The starting design is a nanobody that sits with all three CDR loops against a surface of helices, strands and loops on its target, an excinuclease ABC C subunit-like protein from Caulobacteraceae. Every structure and effect described here is computed, not measured.

Target sequence: MAFYTYTLASRRNGTLYTGSTDDLIARVSQHKAKTFQGFTAQYGVDQLVWFEVHDSRDGAFRRERQIKKWKRRWKVQMIEENNPDWRDLYDEVRLGDLKDASDWVPACAGMSGVKNDG

Starting nanobody: QVQLVESGGGLVQPGGSLRLSCAASGFFFRFAGMTWVRQAPGKGPEWIAVIFAGGRINRTDSTKGRFTISRDNAKNTLYLQMTSLKPEDTALYYCAKYIFGYEDFDYRGPGTQVTVSS

Computed backbone of the complex, before any changes:
């Protein structure tokens, strides 16, 4: 069973949020849903810009606490090493999870996203 | 669970070449930085090279350009092409998931032995 430490951004070099979870896609979906539901002048922190897998919940949580203590410059360096363009990785992670599901969806069904939620 | 399994090691004569492979599972390989490390008998681990998710590579000067790291994200596989092998390259070679801010290799494979001898 996999656990994740992740960082969300509001935009390139914007506000950052670090958390941990056992279901990365569901957790990021929740952050994006809160942005939509909380329609105001405020911008949401919901772009998945970095994540890291761990084999234990404690490992993911300790990593989260460690990252939260870092100076902003270190957090930015961590993001940019693997994601220099600050791309939102959310859709790419979802599509990676769905590639096995789409292998069994018949072409005649015509339904994209039959297993979109994983 | 993160799993990494190396292959391609063996006995080779000086001046020979080998291509090591590392099969990865249990995490989103294409979003992770990956690294090769070697450990000779009686010595500590020696970092060789890292390839980041975007394809950028850093490598140690000690191999003087004889080793090339690469990845195939469609196959979830990391490679190390070794050329002009020398007896000093004899070591256990293992791959690891890159973790920013740590020199520890918590997520690594068991390794594949490379022996360079006449």

Numbering runs sequentially along each chain, without an antibody scheme. CDR1 lies on a largely nonpolar target patch around Phe51 and Val93, CDR2 meets target Glu81 and Asn82, and CDR3 spans from the target strand holding Val53 to the helix holding Met78. Each design is made from, and compared with, the best so far, called the template.

What does K97S do in CDR3, where the lysine rests against target Val53? Predicted affinity falls sharply. The design has no reliable pose, perhaps because serine lacks both the reach and the charge of lysine.

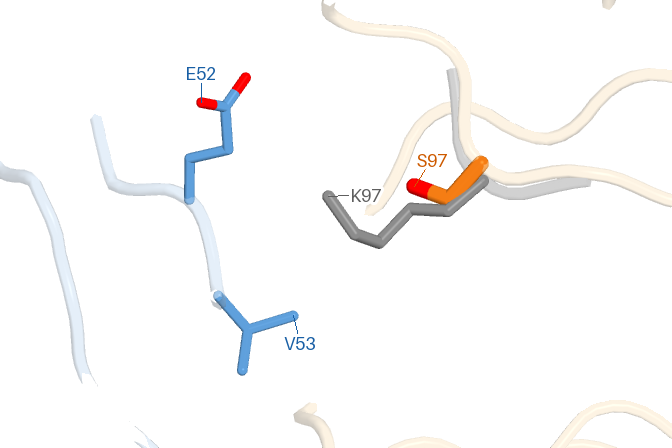
K97S near target Glu52 and Val53, with the old side chain gray, the new one orange and target residues blue. The close-ups each come from a single predicted structure, whose polar contacts are dashed; the text counts only contacts that most of the models share.

How does G33P fare at a CDR1 glycine that only grazes target Asn82? Predicted binding is greatly reduced, and the nanobody's placement becomes uncertain. Proline restricts the backbone and may prevent a loop shape that glycine allows.

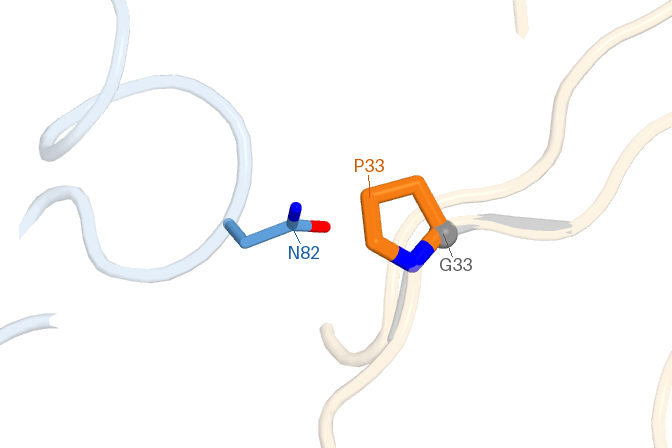
G33P overlaid on the template's pose, beside target Asn82.

What if K97Y replaces the lysine lying on target Val53 with an aromatic residue? Predicted affinity falls steeply. No dependable pose emerges, which suggests that bulk alone cannot stand in for a flexible, charged chain.

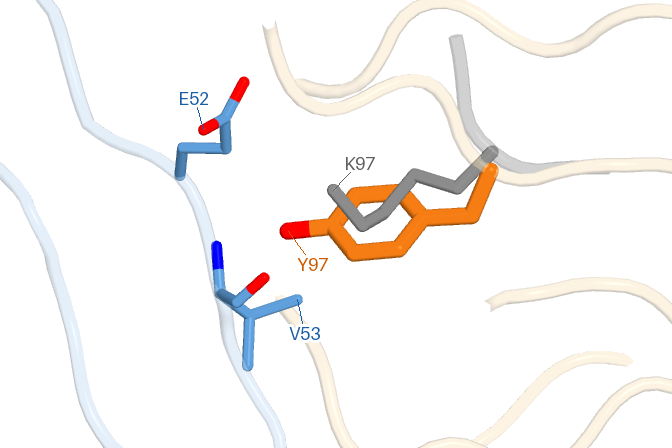
K97Y overlaid on the template's pose, near target Glu52 and Val53.

CDR3's Tyr98 leans on target Glu81 and hydrogen-bonds to it, so what follows from Y98S? Predicted binding is reduced, with no clear pose. Serine keeps a hydroxyl but probably cannot carry it as far as the glutamate.

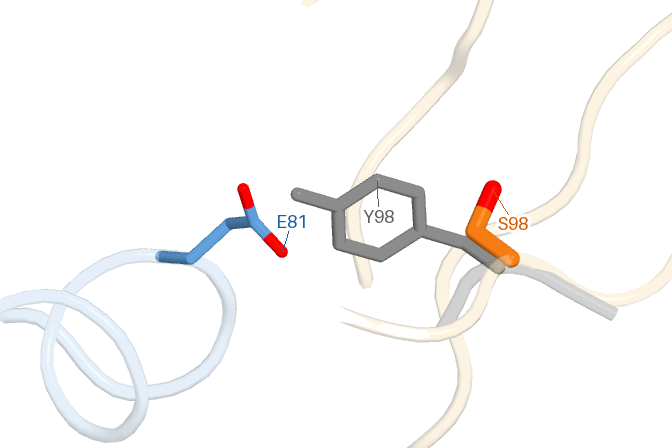
Y98S beside target Glu81.

What comes of Y102S, at a CDR3 tyrosine that just brushes target Arg63? Predicted affinity rises, and this design becomes the template. Ser102 makes no lasting contact with the target, so the contacts leave the gain unexplained.

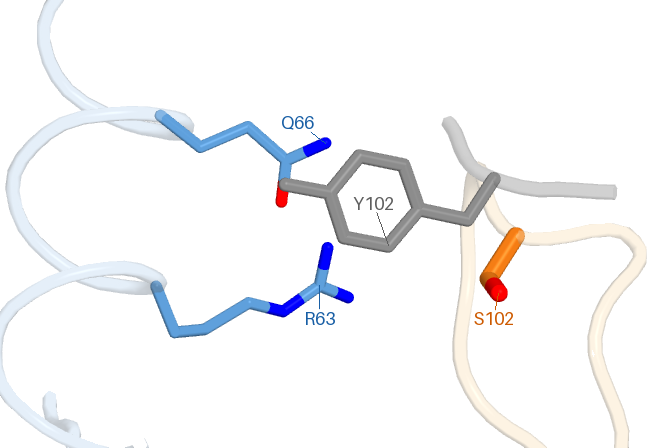
Y102S near target Arg63 and Gln66.

In CDR2, Phe52 lies against target Glu81 and Asn82; what does adding a hydroxyl through F52Y do? Predicted binding is improved, and F52Y joins Y102S in the template. Tyr52 keeps both partners, but the pose shifts: binder Lys97 trades packing on target Val53 for a hydrogen bond to its backbone, and binder Ile99 meets target Glu52. The benefit may come from this resettling.

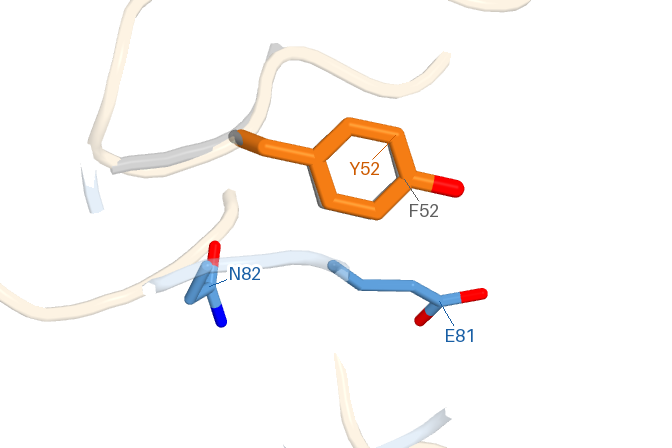
F52Y beside target Glu81 and Asn82.

Does S102T matter, given that the serine has no regular partner on the target? It brings a large fall in predicted affinity. Thr102 also lacks a steady contact, while the nanobody moves, its Ile99 leaving target Glu52 and its Lys97 settling back on target Val53. Threonine's branching may alter the loop, though the contacts hardly explain so large a loss.

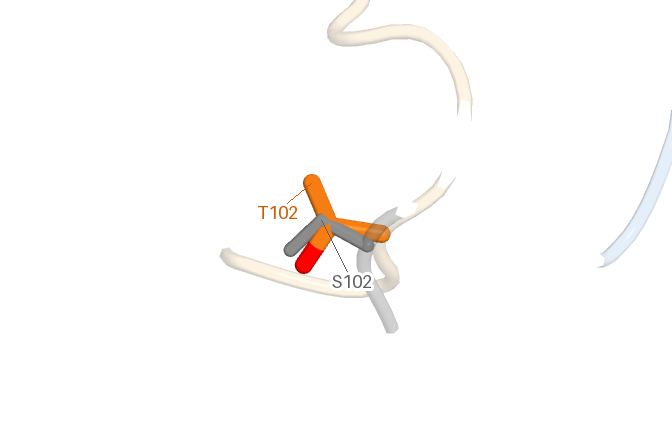
S102T, with no target residue close enough to draw.

What happens when F27W enlarges the CDR1 ring that touches target Val53? Predicted binding is reduced. In a shifted pose, Trp27 lies on target Tyr4, Phe51, Val93, Gly96 and Asp100, but binder Val2 loses its hold on target Asp55, and binder Phe28 leaves target Phe51. The larger ring seems to win its contacts at its neighbours' expense.

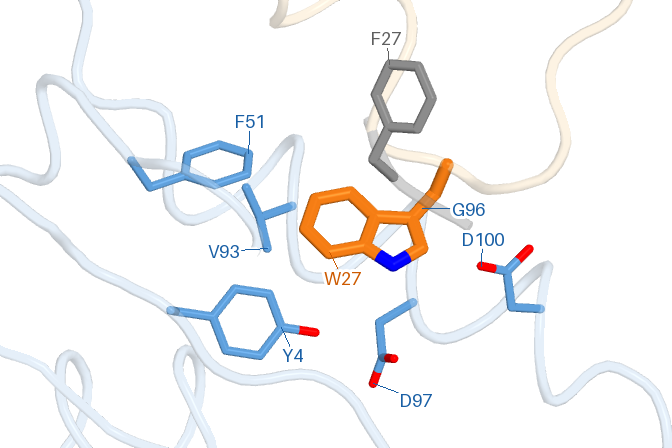
F27W in the new pose, among target Tyr4, Phe51, Val93, Gly96, Asp97 and Asp100.

CDR3's Phe100 nestles among target Trp70, Trp74, Gln77, Met78 and Glu81, with its backbone hydrogen-bonded to target Arg63. What is the effect of F100P? Predicted affinity falls a long way, and no pose can be trusted. Proline removes both the aromatic ring and the backbone NH, so packing and loop geometry probably suffer together.

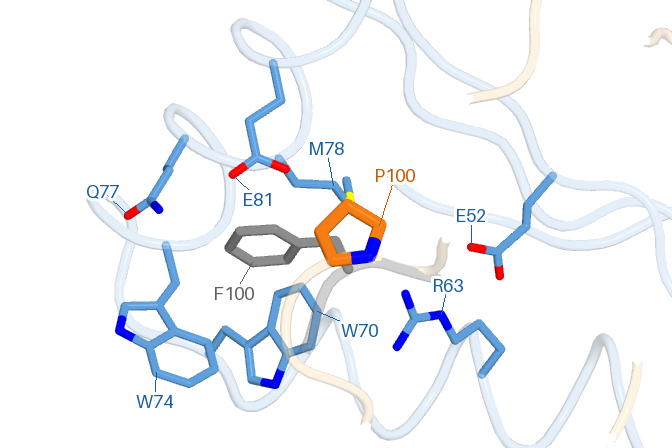
F100P overlaid on the template's pose, near target residues including Arg63, Trp70, Trp74 and Met78.

How does Y107A turn out, where the CDR3 tyrosine packs against and hydrogen-bonds to target His54 and Asp55? Predicted binding is much reduced. The design finds no convincing position, plausibly because a methyl group supplies neither the ring's surface nor its hydroxyl.

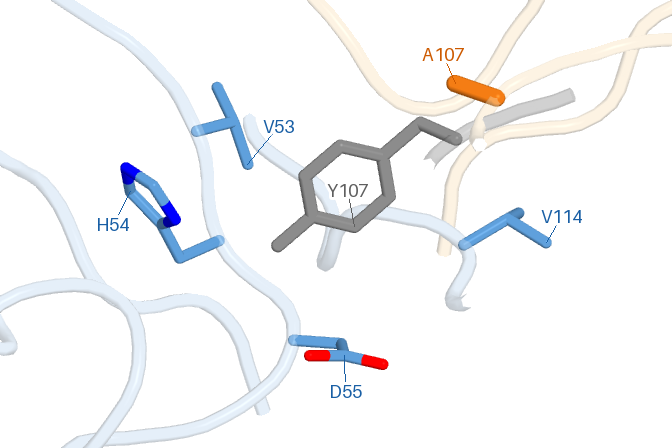
Y107A near target Val53, His54, Asp55 and Val114.

What does Y52V do at the ring that covers target Glu81 and Asn82? There is a steep fall in predicted affinity, and the pose is left in doubt. Since phenylalanine and tyrosine both make these contacts, valine is probably too short to span them.

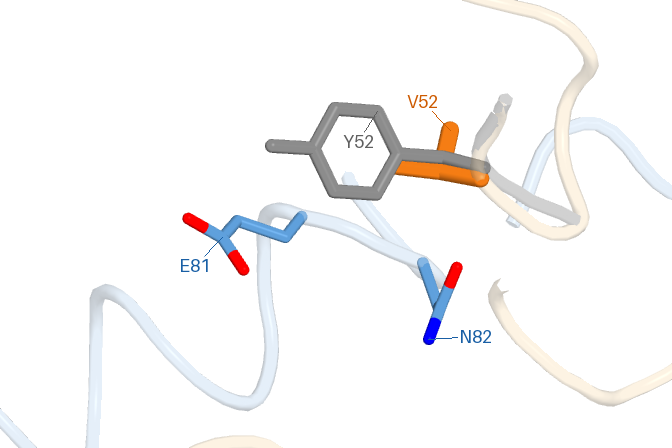
Y52V overlaid on the template's pose, beside target Glu81 and Asn82.

CDR1's Phe28 touches target Phe51 and Val93; how does F28L compare? Predicted binding is essentially unchanged, and the template keeps phenylalanine. Leu28 reaches the same partners, while a shift in pose brings binder Lys97 against target Val53. Nonpolar bulk appears to matter more here than aromaticity.

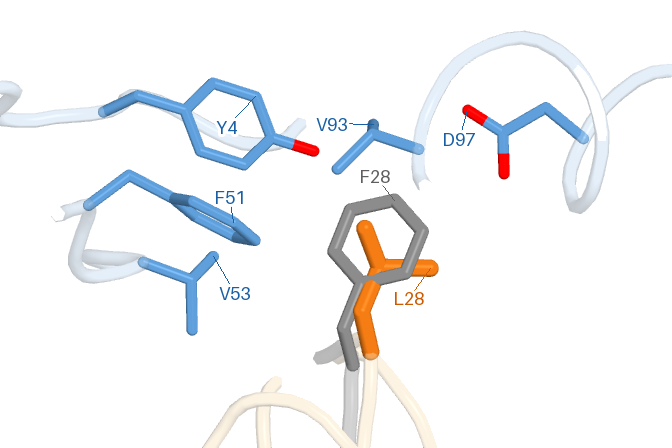
F28L among target Tyr4, Phe51, Val53, Val93 and Asp97.

With the template's Lys97 hydrogen-bonded to the backbone of target Val53, what does K97M bring? Predicted affinity falls heavily, leaving no reliable pose. Methionine is long and flexible but has no amine. Taken with serine and tyrosine, this points to a need for lysine's charged, hydrogen-bonding tip.

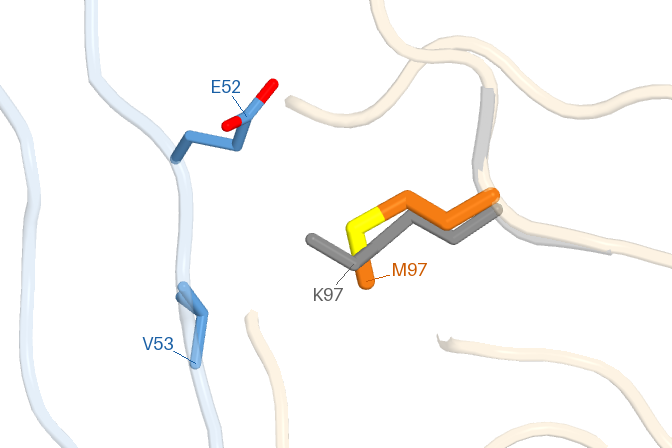
K97M overlaid on the template's pose, near target Glu52 and Val53.

What about R30L, at the CDR1 arginine that hydrogen-bonds to the backbone of target Glu92? Predicted binding is strongly reduced, and the nanobody cannot be placed with confidence. Leucine's side chain offers neither a hydrogen bond nor a positive charge, and both likely suit this acidic stretch.

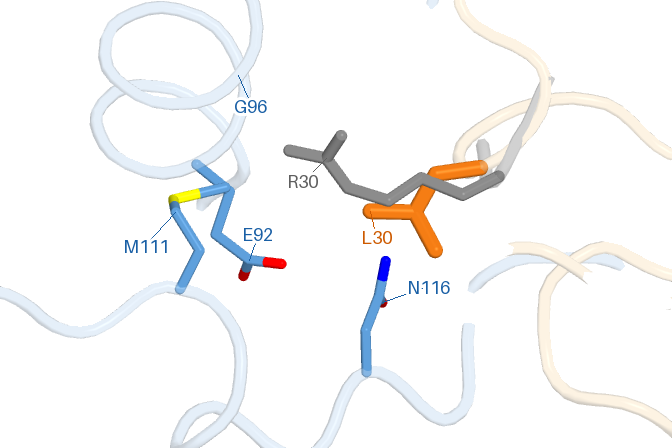
R30L overlaid on the template's pose, near target Glu92, Gly96, Met111 and Asn116.

CDR1's Phe31 sits among target Phe51, Leu89, Glu92 and Val93, so where does F31S lead? Predicted affinity falls far below the template's. No settled pose remains, presumably because a small polar residue leaves this mostly hydrophobic patch uncovered.

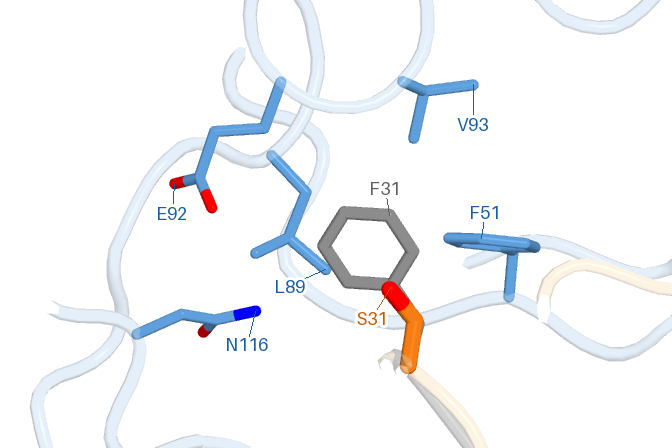
F31S overlaid on the template's pose, near target Phe51, Leu89, Glu92 and Val93.

CDR2's Ala53 touches target Asn82 and hydrogen-bonds to it through its own backbone. What does A53M change? Predicted affinity rises, and the mutation is carried into the template. Met53 keeps those contacts and extends to target Asn83 and Leu89. As the pose adjusts, the backbone of binder Phe31 bonds to target Asn82 and binder Lys97 rests on target Val53, although binder Tyr98 stops packing against target Glu81. The longer side chain probably fills space that alanine leaves open.

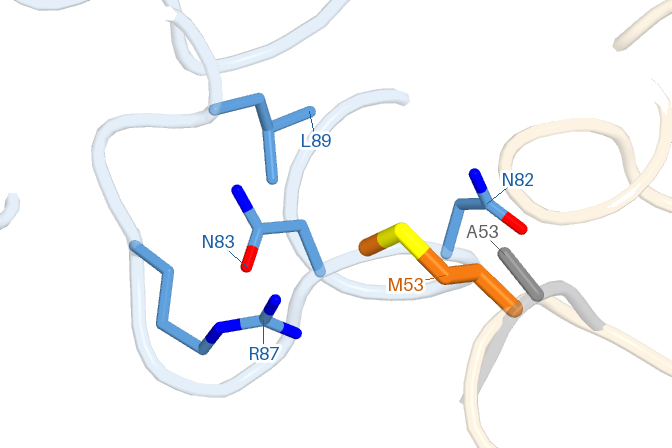
A53M in the new pose, near target Asn82, Asn83, Arg87 and Leu89.

And if M53G removes the side chain now lying on target Asn82, Asn83 and Leu89? Predicted binding is severely reduced. Gly53 retains only the backbone hydrogen bond to Asn82. The pose moves, breaking the links from binder Phe28, Phe31 and Arg56 to target Asp97, Asn82 and Glu81, respectively. A side chain here may steady the surrounding loops as well as add packing.

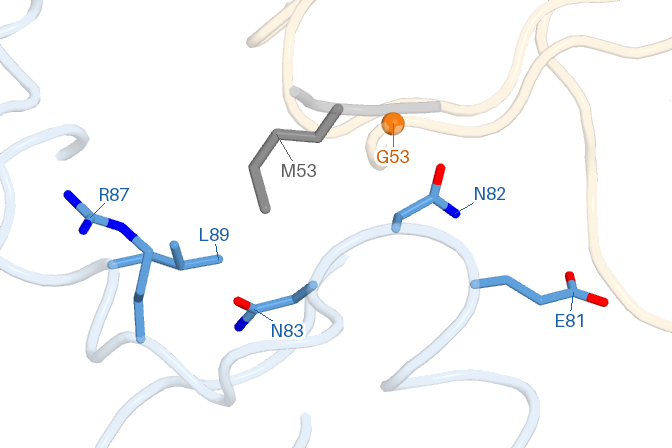
M53G near target Glu81, Asn82, Asn83, Arg87 and Leu89.

What results when F31Y adds a hydroxyl to the ring lying on target Phe51, Leu89, Glu92 and Val93? Predicted affinity falls. Tyr31 keeps those partners and the backbone bond to target Asn82, but the nanobody shifts and its Ile99 leaves target Glu52. The hydroxyl may be awkward to accommodate in such nonpolar surroundings.

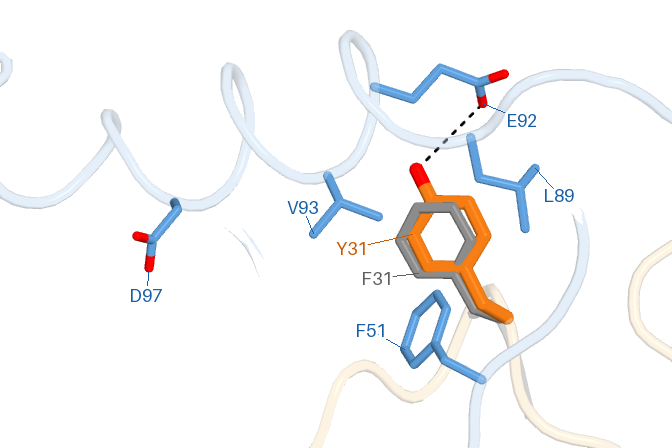
F31Y among target Phe51, Leu89, Glu92, Val93 and Asp97.

The best design overall is F52Y/A53M/Y102S. Its predicted binding is greatly improved over the start, and its interface is modelled with confidence.

Final nanobody: QVQLVESGGGLVQPGGSLRLSCAASGFFFRFAGMTWVRQAPGKGPEWIAVIYMGGRINRTDSTKGRFTISRDNAKNTLYLQMTSLKPEDTALYYCAKYIFGSEDFDYRGPGTQVTVSS

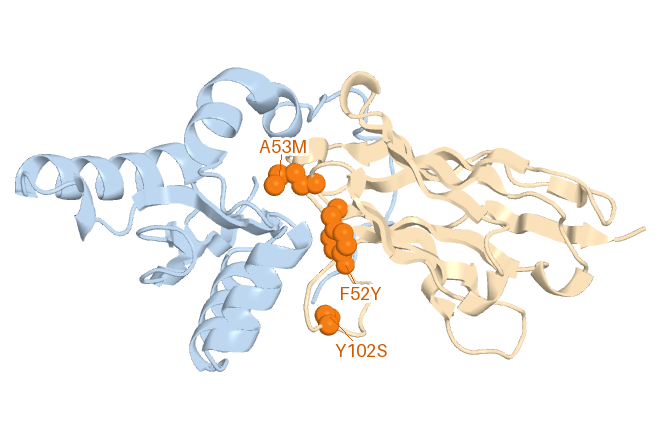
The final complex, with the target pale blue, the binder pale orange and the side chains changed by F52Y/A53M/Y102S as orange spheres.

Against this target, the predictions favor hydrophobic packing bordered by specific polar contacts. In CDR1, they favor Phe31 on the patch formed by target Phe51, Leu89 and Val93, either phenylalanine or leucine at position 28, and phenylalanine over tryptophan at 27. Arg30 adds a positive charge, forming a salt bridge with target Asp97 in the final design. In CDR2, they favor an aromatic ring at 52, preferably tyrosine, over target Glu81 and Asn82, and a long nonpolar side chain at 53, where methionine reaches target Leu89.

In CDR3, the predicted interface rests on Lys97 bonding to the backbone of target Val53, Tyr98 reaching target Glu81, Phe100 lying by target Trp70 and Met78, and Tyr107 holding target His54 and Asp55. Position 102 does better with serine than with tyrosine or threonine, despite having no steady contact. The predictions argue against proline at binder positions 33 and 100, uncharged replacements at 30 and 97, a hydroxyl on the ring at 31, glycine at 53, and small side chains in place of the rings at 31, 52, 98 and 107.